# Designing a minibinder against a Brachyspira XRE-family transcriptional regulator

This site on a Brachyspira XRE-family transcriptional regulator poses a problem of mixed chemistry. Positively charged arginine and lysine side chains lie among aromatic and aliphatic ones on a mostly helical surface, so a binder must cover nonpolar groups without stranding polar ones. All structures and binding outcomes here are predictions from modelling, not measurements.

Target sequence: MEKNGGEIIRELRLKKGLTIKEVAEKIGVHYVFLSRLERNLEKPAEDTVIKLANLLEYKSDVNILIASFGRVPKSIEKIILDDPELINQLPQFYKNVKRRKNNK

Starting binder, 69 residues: MTWEEFLASPAYQEALGDAEKAESLTIFFVLDTPLSTREMIARLEEFRREFPGEPDVEEVLASLYAEIQ

Structure prediction before any mutation:
Amino acid sequence: MEKNGGEIIRELRLKKGLTIKEVAEKIGVHYVFLSRLERNLEKPAEDTVIKLANLLEYKSDVNILIASFGRVPKSIEKIILDDPELINQLPQFYKNVKRRKNNK
Amino acid sequence: MTWEEFLASPAYQEALGDAEKAESLTIFFVLDTPLSTREMIARLEEFRREFPGEPDVEEVLASLYAEIQ
């Protein structure tokens, strides 16, 4: 099972030896908000997720982390809206990606 | 670290003369420890019995109570 966004953030923070207090101060949020974020009780703004990803040195595409909190990343939204043909093709692309994962 | 080890820790024992410091140490220990919401509530309610009226503990407890409503 894939880890949710809050679990990913908590694991990265603990690996770096940082406290909730330190991270909250560095990214400019209240520590209660960060605690709730790590427990998947918040839907943080994309900018907050990007600050966390940068601070904690998230190694994958930050869009994956943004999506793990239930948001369509702004860069992806822009691509989809700029070209209606991508909307038409997206269901088939999704099926192709899903089949590769299932065949693994 | 267990709750009991935290309460016995030199840092916490030194802070007992300053409720605001004890409050801060307790809140961040609880939030940094992998506890359930109910476990976090129990720890902070224990602190509140010893140090009633601390505003940050009340704020955190209010948030935690809302999580189980």

At the start, binder I27, F28 and L31, all in helix 3, gather around target Y31, while binder D32 forms a salt bridge with target R13. Binder M40 in helix 4 rests against target R39, and binder E67 in helix 5 pairs with target R36 and R39. Each trial modifies the current lead, the best design so far, and every change names a binder residue.

## Trial 1: I27L+S63E

Were the binder to take on I27L+S63E, the predicted result would be a large loss of binding. In the starting design, I27 lies against target Y31, and S63 in helix 5 only grazes target V32 and R36. The variant has no reliable bound arrangement, so neither the reshaped hydrophobe nor the added charge can be singled out.

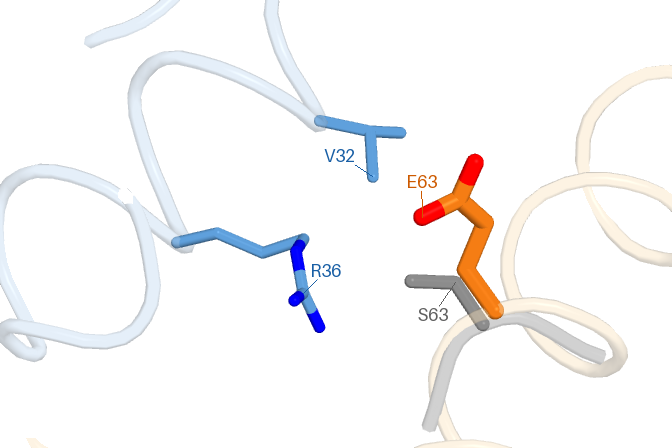
S63E near target V32 and R36, with the old side chain gray, the new one orange and target residues blue. Dashes in these pictures mark polar contacts in a single prediction; the text goes by what most predictions agree on, which may be fewer bonds.

## Trial 2: L31H+V60L

For the L31H+V60L variant, we'd expect binding to be stronger than the current lead's. Binder L31 touches target Y31 and S35 and hydrogen-bonds through its backbone to target R10. Histidine keeps that bond, adds a backbone bond to target R13, packs against target I20 and S35, and hydrogen-bonds to S35. In helix 5, L60 reaches target Y31, which valine only brushes.

A polar ring plausibly suits the serine hydroxyl while the longer leucine covers the tyrosine. Elsewhere, binder F28 shifts from target K21 and Y31 to T19, and binder D32 loses its salt bridge. Both changes carry forward.

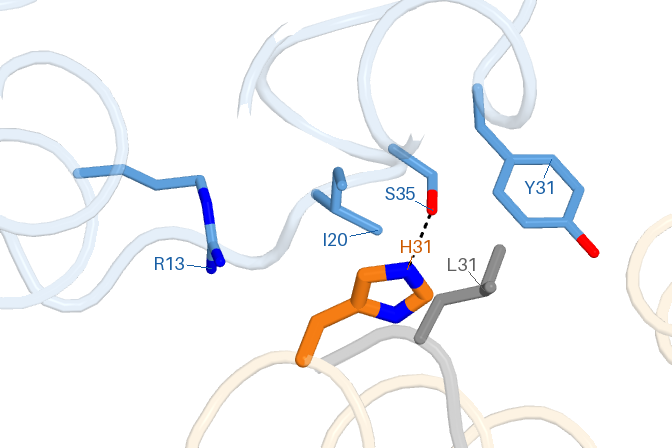
L31H among target R13, I20, Y31 and S35.

## Trial 3: H31M+E59N

Incorporating H31M+E59N is predicted to reduce affinity sharply, and no credible complex emerges. Methionine lacks the hydrogen-bonding ring that H31 presents to target S35. Asparagine shortens and neutralizes E59, a helix 5 residue that hydrogen-bonds to target H30 and lies against H30 and V32. Either could be responsible.

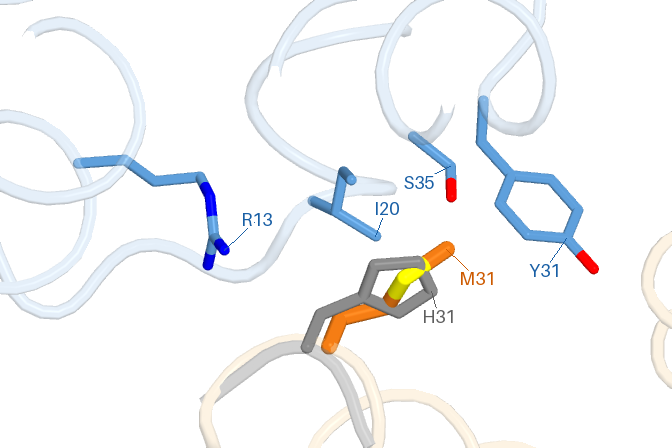
H31M, laid onto the earlier design's pose, with target R13, I20, Y31 and S35.

## Trial 4: I27V+P34A

I27V+P34A seems, in the model, to diminish affinity. Valine still meets target Y31, but at loop position 34 alanine hardly reaches target R10, against which proline packs. Smaller side chains or a looser loop could account for the decline.

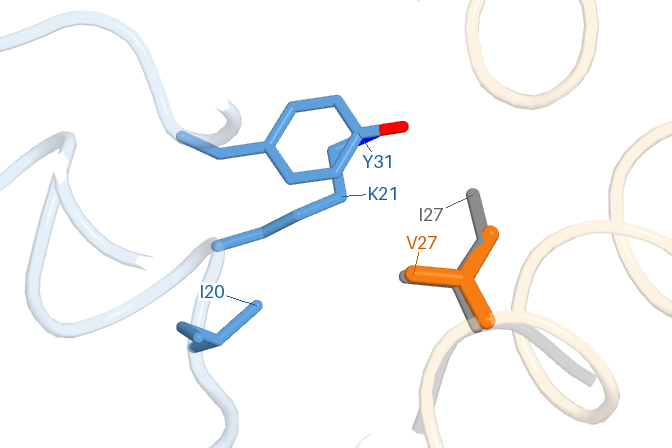
I27V beside target I20, K21 and Y31.

## Trial 5: H31F+L60V

With H31F+L60V, the modelled binder appears to bind the target much less tightly, with no dependable placement. Phenylalanine cannot make histidine's side-chain hydrogen bonds, and valine shortens the residue covering target Y31. This variant differs from the start only at position 31, which suggests that phenylalanine fits there less well than even the original leucine.

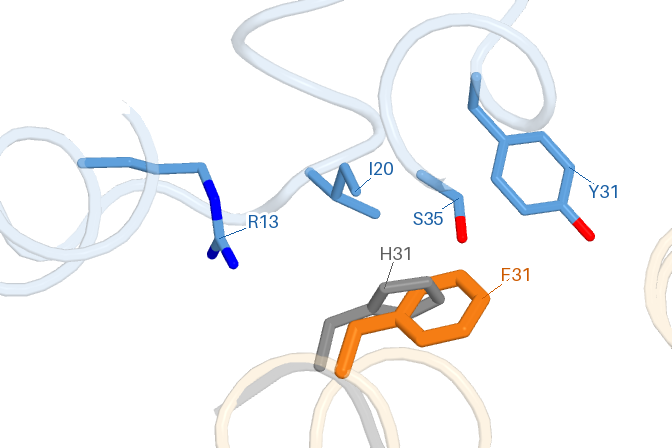
H31F, superposed on the earlier design's pose, with target R13, I20, Y31 and S35.

## Trial 6: P34T+L64A

Were the binder to take on P34T+L64A, we'd predict a steep loss of binding. In the current lead, P34 sits against target R10, and L64 in helix 5 skims target R39. These modest contacts do not explain why the variant finds no convincing pose; the residues may also support the binder's fold.

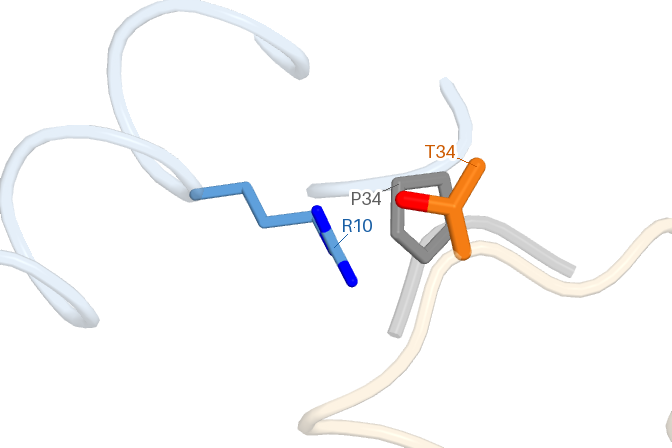
P34T next to target R10.

## Trial 7: H31L+L60A

For the H31L+L60A variant, we'd expect binding to be far weaker than the current lead's, and the model cannot settle on a complex. Leucine gives up the histidine ring near target S35, and alanine probably falls short of target Y31. Only alanine in place of valine at 60 separates this sequence from the start, suggesting that the position needs bulk.

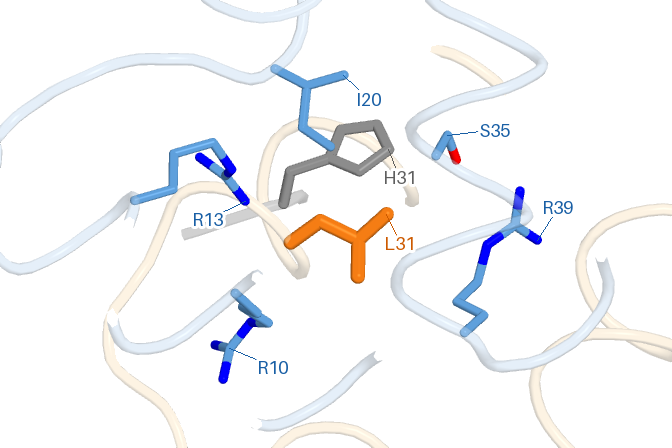
H31L with target R10, R13, I20, S35 and R39.

## Trial 8: F28N+T33I

Incorporating F28N+T33I is predicted to boost affinity greatly. Asparagine keeps phenylalanine's contact with target T19, and a small amide may suit this polar loop residue better than a large ring does. In the binder's loop, I33 loses threonine's backbone hydrogen bond to target R10, and P34 also eases away from R10. Meanwhile, binder D32 regains its salt bridge with target R13, a possible source of the gain. Both changes join the current lead.

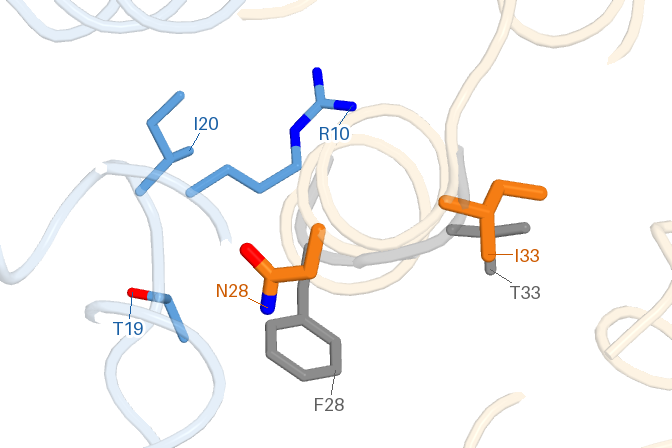
F28N and T33I with target R10, T19 and I20.

## Trial 9: I27V+L64F

I27V+L64F seems to diminish predicted affinity. Phenylalanine packs against target R39 more fully than leucine does, and binder T37 gains a hydrogen bond to R39. However, V27 now scarcely touches target Y31, binder H31 loses its backbone bond to target R10, and binder E59 stops packing against target H30. The gains at R39 apparently do not cover those losses.

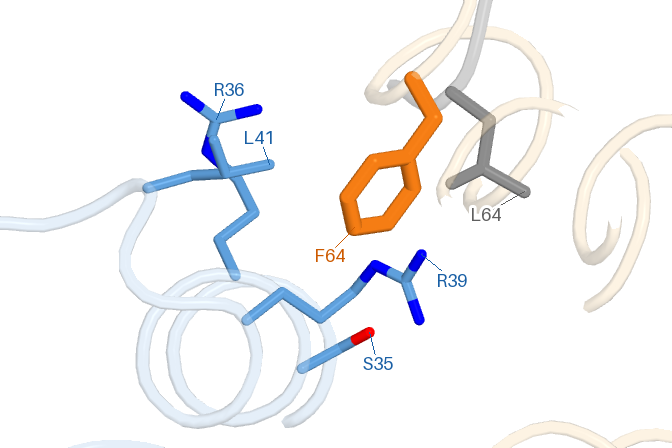
L64F near target S35, R36, R39 and L41.

## Trial 10: H31I+M40A

With H31I+M40A, the binder appears in the model to bind far less tightly and takes no trustworthy position. Isoleucine offers no side-chain hydrogen bond to target S35, and alanine removes most of the chain that M40 lays against target R39. Their separate costs are unknown.

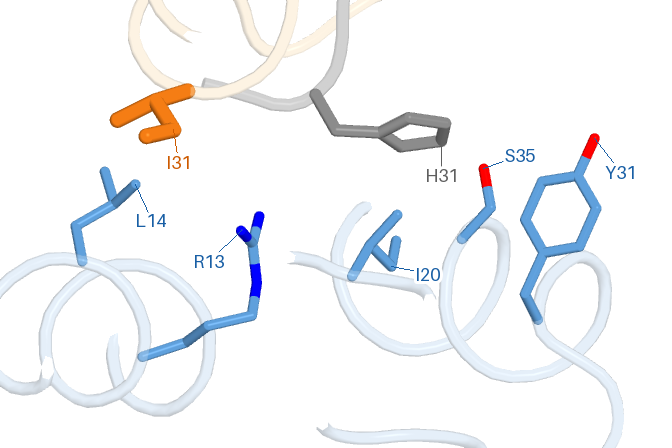
H31I, placed on the earlier design's pose, with target R13, L14, I20, Y31 and S35.

## Trial 11: D56A+E59D

Were the binder to take on D56A+E59D, the expected result would be essentially no change in binding. In helix 5, A56 loses aspartate's salt bridge with target K21 but keeps the packing and backbone hydrogen bond to target Y31. D59 still bonds to and touches target H30, though it no longer reaches V32. The lost contacts look dispensable, and the current lead stays.

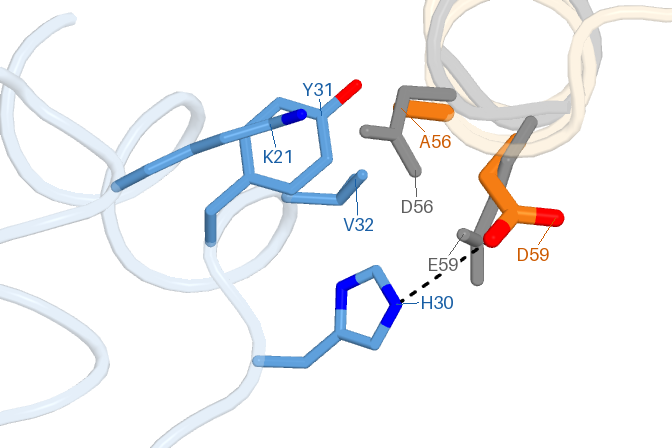
D56A and E59D with target K21, H30, Y31 and V32.

## Trial 12: E59P+E67L

For the E59P+E67L variant, we'd expect much weaker binding than the current lead's; no well-defined complex forms. Proline removes the side chain that bonds to target H30 and may distort helix 5. Leucine cannot replace the salt bridges from E67 to target R36 and R39.

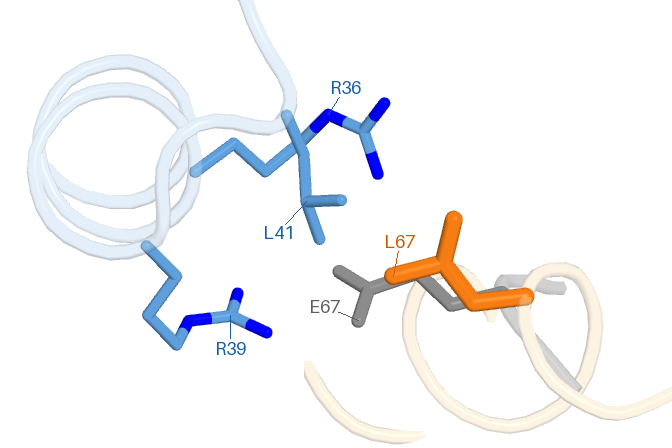
E67L, overlaid on the earlier design's pose, with target R36, R39 and L41.

## Trial 13: I33T+E54M

Incorporating I33T+E54M should not appreciably alter predicted affinity. Either residue at 33 only skirts target R10, and neither residue at loop position 54 holds a steady target contact. Binder I27 picks up target K21 without evident benefit. The result hints that F28N matters more than T33I in trial 8, though E54M clouds the comparison. Neither change is kept.

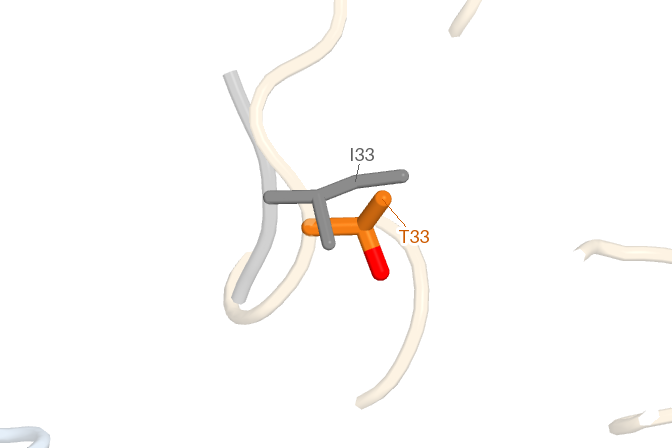
I33T, with no target residue close enough to be drawn.

## Trial 14: L64I+E67G

L64I+E67G seems to diminish modelled affinity severely. Isoleucine, like leucine, is only marginally in touch with target R39. Glycine loses the salt bridges to target R36 and R39 and the packing against target L41. That makes E67G the likelier cause, although it is not tested alone.

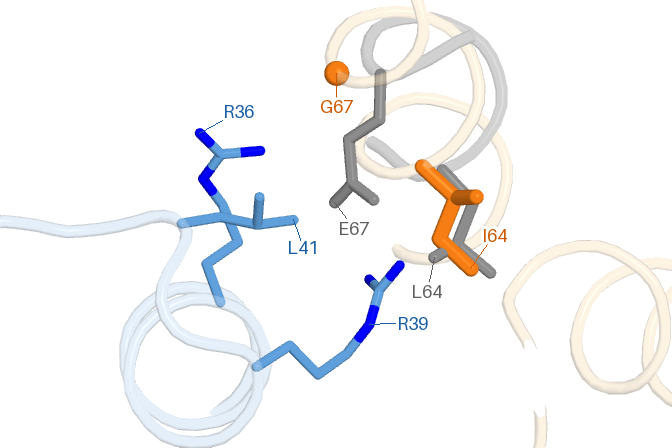
E67G and L64I with target R36, R39 and L41.

## Trial 15: N28D+P34F

With N28D+P34F, the binder appears, by prediction, to bind much less tightly. The local contacts give no explanation: D28 still meets target T19, and F34 remains at the fringe of target R10. Farther away, binder H31 loses its backbone bond to target R13, and binder E59 and L60 stop packing against target H30 and Y31, respectively. The binder may be seated differently.

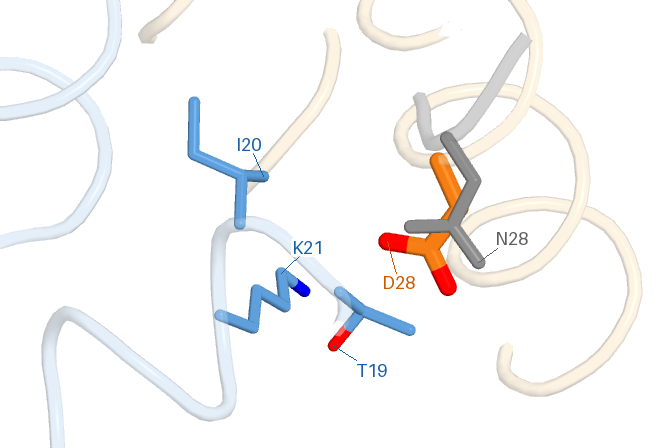
N28D beside target T19, I20 and K21.

## Trial 16: N28S+M40Q

Were the binder to take on N28S+M40Q, the computed result would be a large loss of binding. The shorter serine nearly loses target T19, and the more polar glutamine keeps little of methionine's contact with target R39. Thinner packing at either position could contribute.

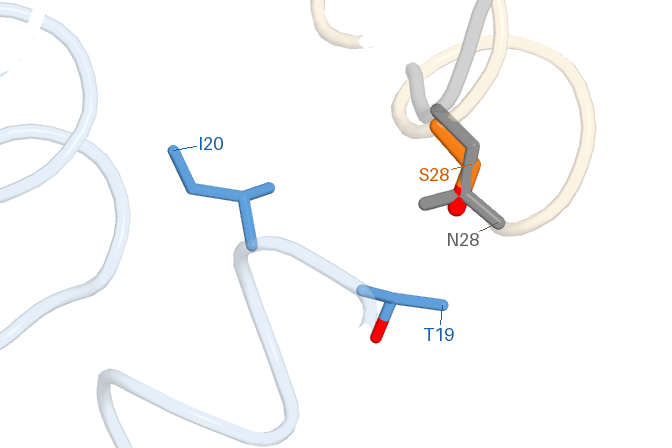
N28S near target T19 and I20.

## What this target wants from a binder

The best design carries F28N+L31H+T33I+V60L. Its interface is modelled with confidence, and it is predicted to bind far better than the start.

Final sequence: MTWEEFLASPAYQEALGDAEKAESLTINFVHDIPLSTREMIARLEEFRREFPGEPDVEELLASLYAEIQ

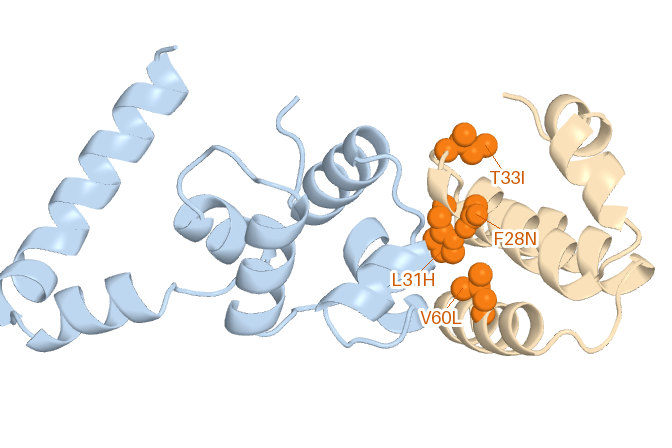
The whole final complex, with the target pale blue, the binder pale orange and side chains that differ from the start as orange spheres.

Because changes come in pairs, the preferences at single positions are inferences. In helix 3, the predictions favor histidine at 31, to pack against target I20 and hydrogen-bond to target S35, and asparagine at 28 beside target T19. They favor isoleucine at 27 and leucine at 60 to cover target Y31, with methionine at 40 along target R39. Acidic residues at 32 and 67 complement the target's arginines, R13 for the first and R36 and R39 for the second. At 59, either glutamate or aspartate can engage target H30.

Binder positions 33 and 54 look tolerant, as does losing the salt bridge from position 56 to target K21. The predictions argue against nonpolar replacements for binder H31, smaller side chains at 27, 40 or 60, and loss of the charge at 67. They also favor keeping binder P34 and L64 despite their light contacts, since every variant that alters either is predicted to bind less well.